# A minibinder against YedF

The starting design is an 85-residue helical minibinder directed at the bacterial sulfurtransferase-like selenium metabolism protein YedF.

Target sequence: MKTIDCRGLACPGPVIQTKKQMEEMGPGTTFALEVDSKAGRENVLRFARGKGGAVRVENLEGNTFRLTITSPQQTLSGAARPSAAVFITSDRLGRGDDKLGAILMEGFISTLVEQDTAPDMILMMNSGVRLAVEDSPVLGSLRALVDRGCEILVCGTCLDFFSLKDKLGVGVVSNMFDIQAALLKASTVIRP

Starting design: SERIERILERMERLLEEMEEEYAEEPEDLAHVEQMKRILGRGPVDDRMLERLQRRLADVGLEEDNELAELFINALNELIAARAAQ

Predicted complex (target, then binder):
Amino acid sequence: MKTIDCRGLACPGPVIQTKKQMEEMGPGTTFALEVDSKAGRENVLRFARGKGGAVRVENLEGNTFRLTITSPQQTLSGAARPSAAVFITSDRLGRGDDKLGAILMEGFISTLVEQDTAPDMILMMNSGVRLAVEDSPVLGSLRALVDRGCEILVCGTCLDFFSLKDKLGVGVVSNMFDIQAALLKASTVIRP
Amino acid sequence: SERIERILERMERLLEEMEEEYAEEPEDLAHVEQMKRILGRGPVDDRMLERLQRRLADVGLEEDNELAELFINALNELIAARAAQ
Repeated sequence: MKTIDCRGLACPGPVIQTKKQMEEMGPGTTFALEVDSKAGRENVLRFARGKGGAVRVENLEGNTFRLTITSPQQTLSGAARPSAAVFITSDRLGRGDDKLGAILMEGFISTLVEQDTAPDMILMMNSGVRLAVEDSPVLGSLRALVDRGCEILVCGTCLDFFSLKDKLGVGVVSNMFDIQAALLKASTVIRP
Repeated sequence: SERIERILERMERLLEEMEEEYAEEPEDLAHVEQMKRILGRGPVDDRMLERLQRRLADVGLEEDNELAELFINALNELIAARAAQ
């Protein structure tokens, strides 16, 4: 079994090596990768699972982690239908008057519930993350969209900045890499 | 088919076990709860499988978790079973 030494390699190096090996070795193959930080371990684990890889983690001495990754025999084919993502980077719609912008953002989200077609994803960054917390006036609307199959990803770094991580009321904590990947895969991106 | 139904039942059972495992871990529990909603809705298609795979990627990152490994293996079996139809 091939083992790749990624100790001492700064982010995103270990993830890049994981991607390369999964692509080069092909379906159903197994390799190991070693990292020397918890962040590296978590990032590689998340990435490999996102590609359908089964991962086993071993904690070694010296803050070293070994991840044994098995690529799936069959990967998912491309999307069968167009997908729509809503990318919200502010709690106010557009630029201009802040009071009107807040009213318009509430209306935009609540009206999405009324549309025949719900967006496939809502991706939230910056002050947009405030819309997904417990006191948000649109929390009920966002939950209704989740119930219709919409996935809501909320930037964890942004939640931490505003001290809101413990108050998230809908959606799941995500990161820049996964939000970017979702944006790149979407057929249509709406940024209100 | 009967094979697909058995895999789905195993996946549902694994999610219930994960709910118990992560009862005190709000972030992980939220991922598991969303996966249950995804699995319980609509037909088994590539979009459902992609959403499950994406959500599973975030479960139990701070510890190695055998349940997550078992789930992704079941998911990959489901993907393979659908491709063979």

The binder's helix 3 forms salt bridges with target Arg46, Asp120, Glu151 and Lys185. The following loop meets the target helix bearing Glu42, Leu45 and Arg49, while helix 4 lies along target Gly52, Ala54, Gln74 and Leu76.

All structures and effects here come from prediction, not from an assay. Edits always name binder residues, and each mutant is made from and compared with the incumbent, the best design so far.

## Helices 2 and 3 and the periphery

Binder His31 rests on target Val172, and binder Ala57 on target Arg49. What does His31Leu+Ala57Tyr do?

A large loss is predicted, and the mutant has no reliable pose. Tyrosine may be too bulky beside target Arg49, but either edit could be responsible.

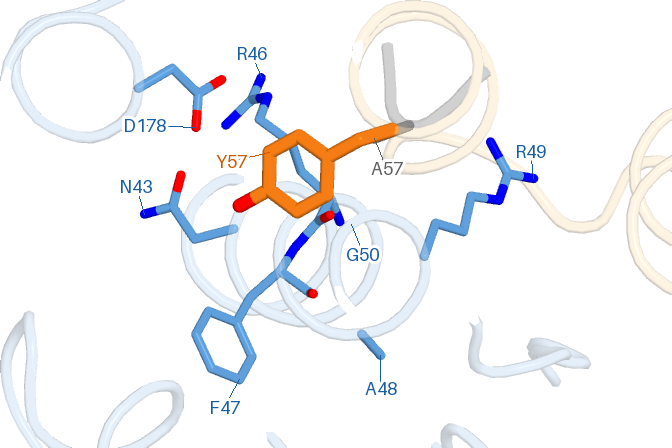
Ala57Tyr is overlaid on the earlier pose near target Arg46, Arg49 and Gly50, with the old side chain gray, the new one orange and target residues blue. Each close-up shows one of several predicted models, with close polar atoms joined by dashes; a bond that most other predictions lack is treated as absent in the text.

Binder Arg41 hydrogen-bonds to the backbone of target Asp147, and binder Glu50 pairs with target Lys185. How does Arg41Lys+Glu50Asn fare?

It is predicted to strengthen binding and becomes the incumbent. Lys41 only grazes target Asp147, while Asn50 trades the salt bridge for contact with target Leu76. Elsewhere, binder Glu27 loses its bridge to target Lys165, binder His31 loosens from target Val172, and binder Arg54 no longer sits near target Lys185. Relief of that like-charge pairing may help, though neither edit can be credited alone.

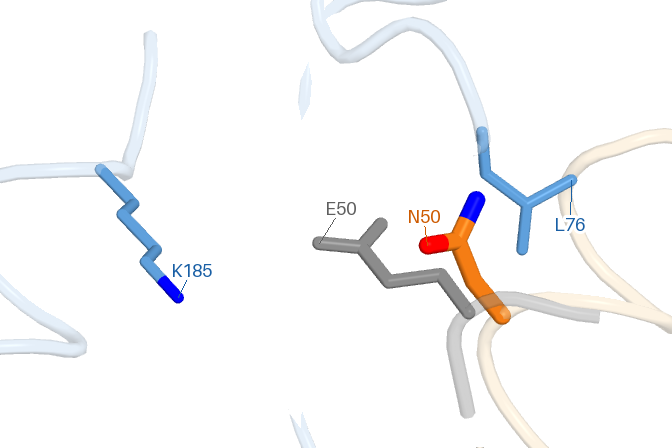
Glu50Asn is shown with target Leu76 and Lys185.

Binder His31 now just brushes target Val172. Does His31Asn matter?

It is predicted to be very harmful, leaving no dependable binding mode. So faint a contact does not explain the result.

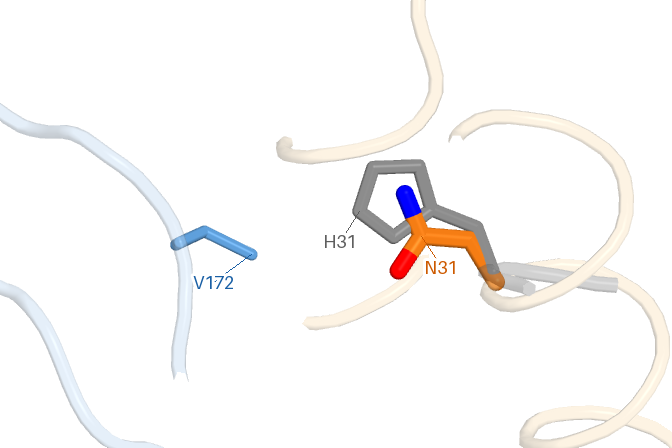
His31Asn is overlaid on the earlier pose beside target Val172.

Binder Gln53 hydrogen-bonds to the backbone of target Gly50 and lies against target Gly52; binder Asn65 hydrogen-bonds to target Arg49. What follows from Gln53Glu+Asn65Arg?

Predicted binding weakens sharply, and placement becomes uncertain. Glutamate cannot donate a hydrogen bond as glutamine does, and arginine brings positive charge toward target Arg49. Either change could be the cause.

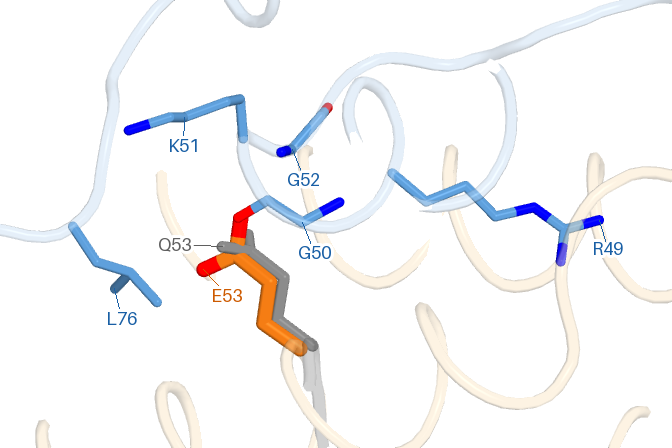
Gln53Glu is overlaid on the earlier pose near target Arg49, Gly50 and Gly52.

Binder Lys41 and Ala83 make only glancing contact with target Asp147 and Gln74, respectively. What about Lys41Arg+Ala83Ile?

The pair brings a large predicted loss, with no settled pose. The starting design accommodated Arg41, which casts suspicion on the bulkier Ile83 without isolating it.

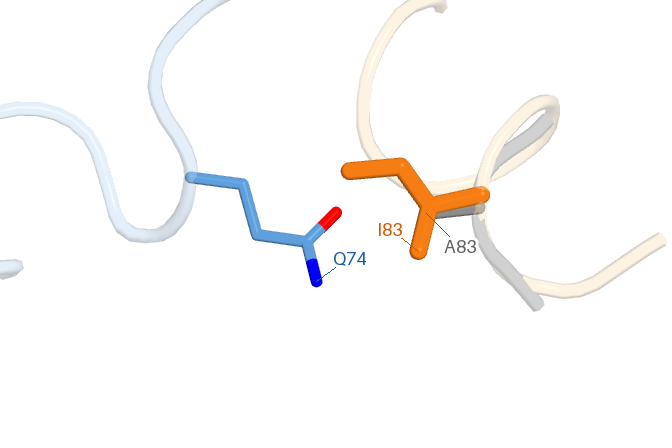
Ala83Ile is overlaid on the earlier pose beside target Gln74.

## The charged contacts and the glycine loop

Binder Arg47 forms a salt bridge with target Asp120. How does Arg47Lys compare?

The edit is predicted to be harmless but no improvement, so the incumbent stays. Lysine lies against target Asp120 and keeps the bridge, suggesting that either positive side chain serves.

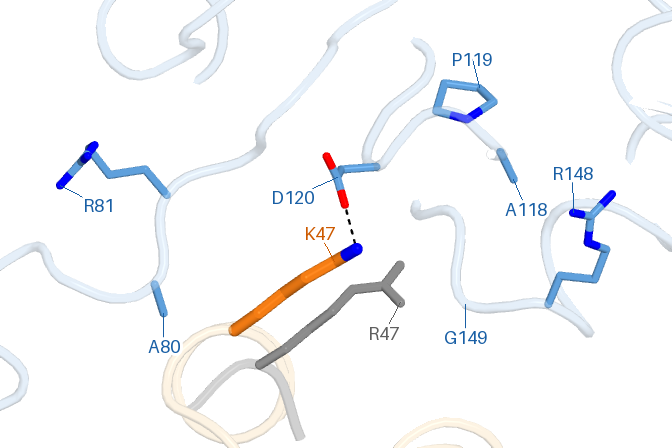
Arg47Lys is shown near target Arg81, Asp120 and Arg148.

Binder Asn76 hydrogen-bonds to the backbone of target Gly52. What is the effect of Asn76Tyr?

It is predicted to weaken binding greatly, and no convincing complex emerges. An aromatic ring probably cannot reproduce the short amide's fit against this loop.

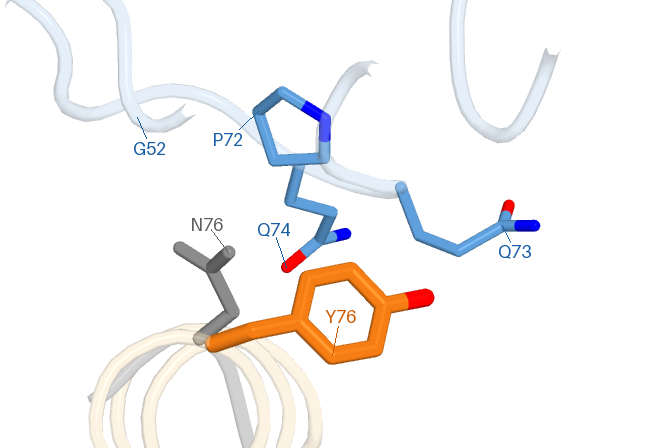
Asn76Tyr is overlaid on the earlier pose near target Gly52, Pro72 and Gln74.

Binder Arg47 pairs with target Asp120, while binder Leu61 nestles against target Glu42, Leu45 and Arg46 and makes a backbone hydrogen bond to target Arg41. How does Arg47Asp+Leu61Gln turn out?

A heavy loss is predicted, with no trustworthy pose. Aspartate would face a like charge, and glutamine would put a polar group where leucine packed. Their shares cannot be separated.

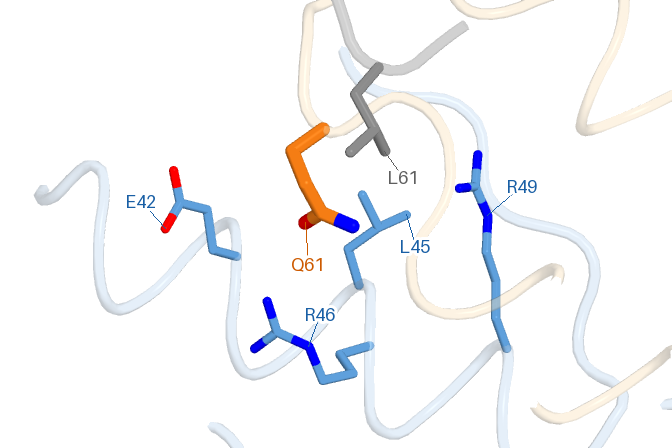
Leu61Gln is shown with target Glu42, Leu45, Arg46 and Arg49.

Binder Arg54 forms a salt bridge with target Glu151, and binder Ala57 touches target Arg49. What happens with Arg54Glu+Ala57Glu?

Together they are predicted to be very harmful, and the binder finds no firm placement. Repulsion between Glu54 and target Glu151 is plausible, though crowding at position 57 may contribute.

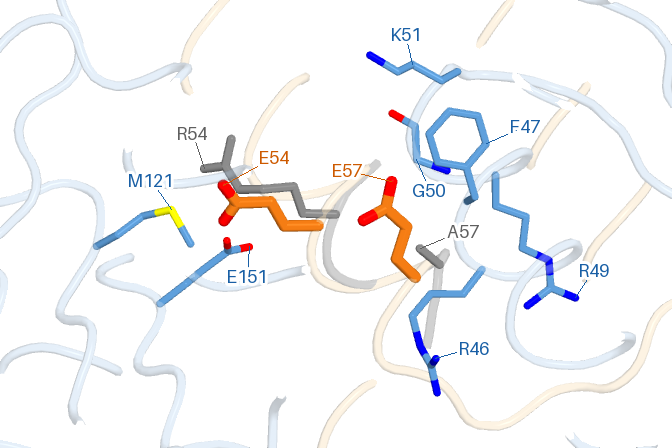
Arg54Glu+Ala57Glu is overlaid on the earlier pose near target Arg46, Arg49 and Glu151.

Binder Gln53 reaches the backbone of target Gly50 and rests on target Gly52. What does Gln53Asn change?

The predicted loss is large, and the pose is unresolved. Asparagine keeps the amide but is one carbon shorter, so reach appears to matter.

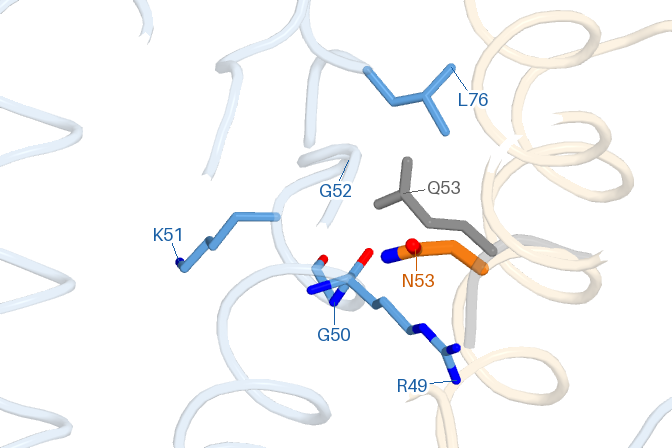
Gln53Asn is overlaid on the earlier pose near target Arg49, Gly50 and Gly52.

## Helix 4 and the helix 3 arginines

Binder Ile72 lies across target Gly52, Gly53 and Ala54. How does Ile72Arg perform?

Binding is predicted to weaken severely, with no credible pose. A long, positive side chain may fit poorly on this stretch close to target Arg49.

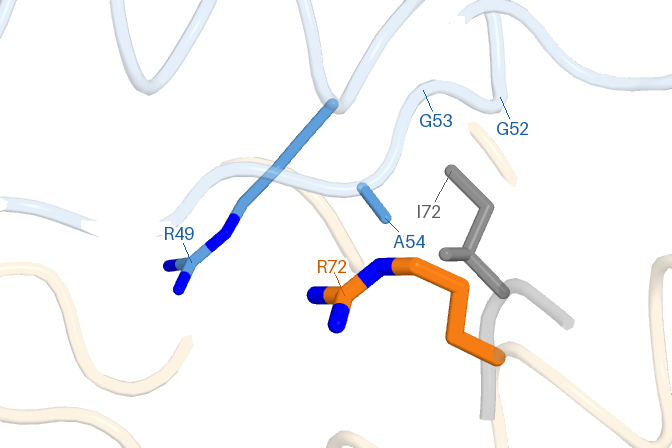
Ile72Arg is shown with target Arg49, Gly52, Gly53 and Ala54.

Binder Asn76 holds its hydrogen bond to the backbone of target Gly52. What comes of Asn76Ser?

This is a large predicted loss, without a reliable placement. Since both a larger and a smaller residue fare badly, the site seems to need asparagine's particular length and bonding geometry.

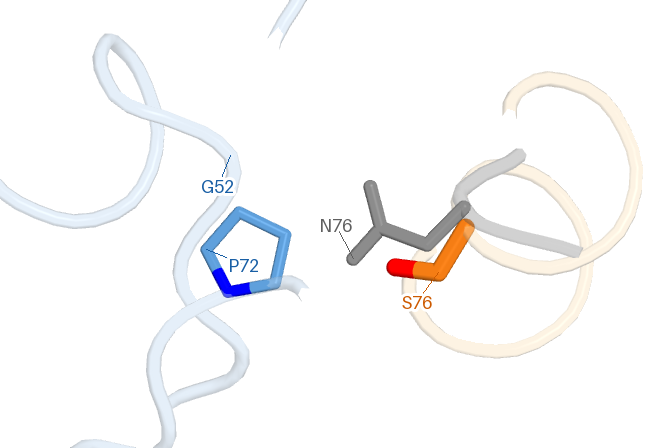
Asn76Ser is overlaid on the earlier pose beside target Gly52 and Pro72.

Binder Arg54 both leans on and pairs with target Glu151. What does Arg54Ala do?

It is predicted to be very harmful, and the model cannot dock the mutant with confidence. This single edit suggests that losing arginine's charge and reach is costly even without added repulsion.

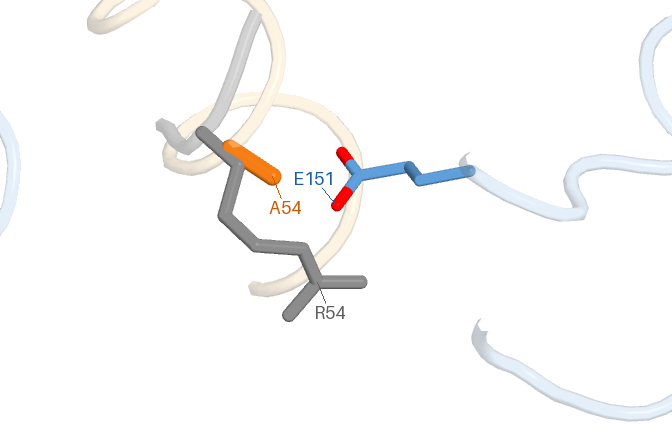
Arg54Ala is overlaid on the earlier pose beside target Glu151.

Binder Ile72 covers target Gly52, Gly53 and Ala54. How does Ile72Gln fare?

A predicted gain makes this mutant the incumbent. Glutamine covers the same residues. Binder Gln53 shifts its hydrogen bond from the backbone of target Gly50 to that of Arg49 and leaves target Gly52, while binder Asn65 gains contact with target Val57. A neutral amide may suit this backbone-rich surface better than isoleucine does, without arginine's length or charge.

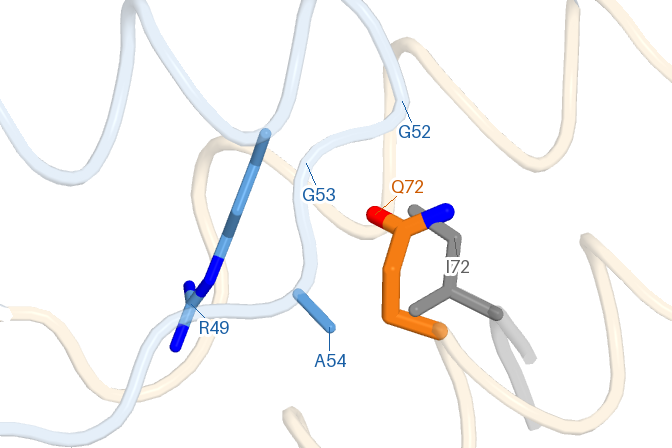
Ile72Gln is shown with target Arg49, Gly52, Gly53 and Ala54.

Binder Asn73 scarcely reaches target Ala54. What is the effect of Asn73Arg?

The edit is predicted to be helpful and is carried forward. Arginine settles against target Ala54, so the benefit probably comes from its longer side chain closing a gap.

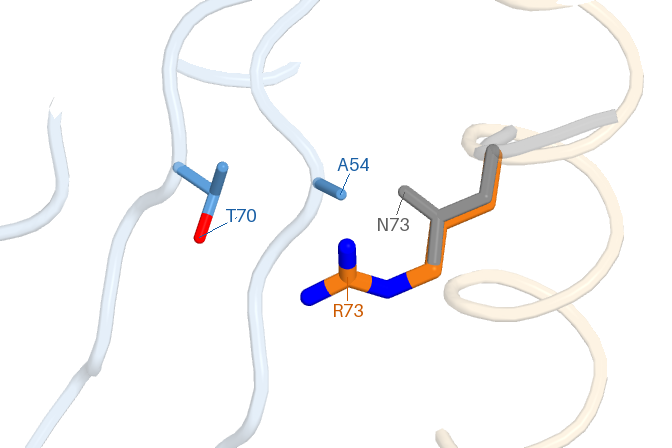
Asn73Arg is shown with target Ala54 and Thr70.

Binder Arg47 still pairs with target Asp120. What does Arg47Lys do in this background?

It is predicted to be neutral, and the incumbent keeps arginine. Lysine now makes no lasting target contact, while binder Asn65 gains hydrogen bonds to the backbones of target Val55 and Val57. These may compensate, or the bridge may contribute little.

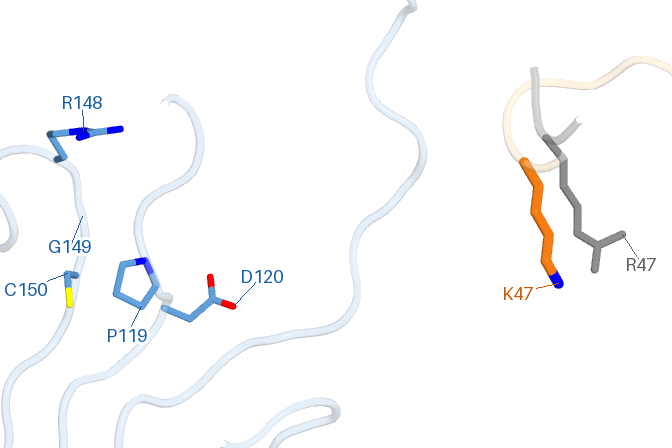
Arg47Lys is shown near target Pro119, Asp120 and Arg148.

## The interface as a whole

The best design carries Arg41Lys+Glu50Asn+Ile72Gln+Asn73Arg. It shows a large predicted gain over the start, and its interface is modelled with confidence.

Final design: SERIERILERMERLLEEMEEEYAEEPEDLAHVEQMKRILGKGPVDDRMLNRLQRRLADVGLEEDNELAELFQRALNELIAARAAQ

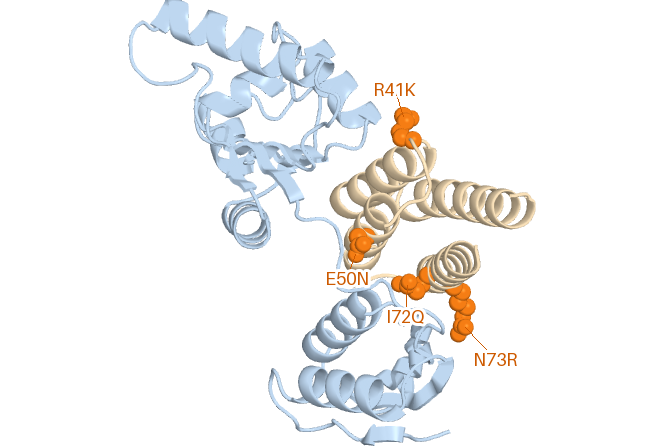
The final complex is shown with the target pale blue, the binder pale orange and the side chains that differ from the start as orange spheres.

The predictions favor neutral binder amides along target residues 49 to 54: glutamine at 53 and 72, and asparagine at 76. Arginine at binder 73 adds packing on target Ala54. Binder Arg54 and His31 are worth keeping, although neither has a notable target contact in the final model. Binder position 47, near target Asp120, accepts arginine or lysine.

The final model also pairs binder Arg37, Arg51, Asp58 and Glu69 with target Asp147, Glu151, Arg46 and Arg56, respectively. Binder Leu61 covers target Leu45, and binder Leu49 and Ile79 meet target Leu76. None of these positions was edited alone.

On the binder, the predictions argue against shortening Gln53, resizing Asn76, removing Arg54, or placing asparagine at 31 or arginine at 72. Paired edits suggest, less firmly, avoiding bulk at 57 and 83, negative charge at 47, a polar residue at 61 and arginine at 65.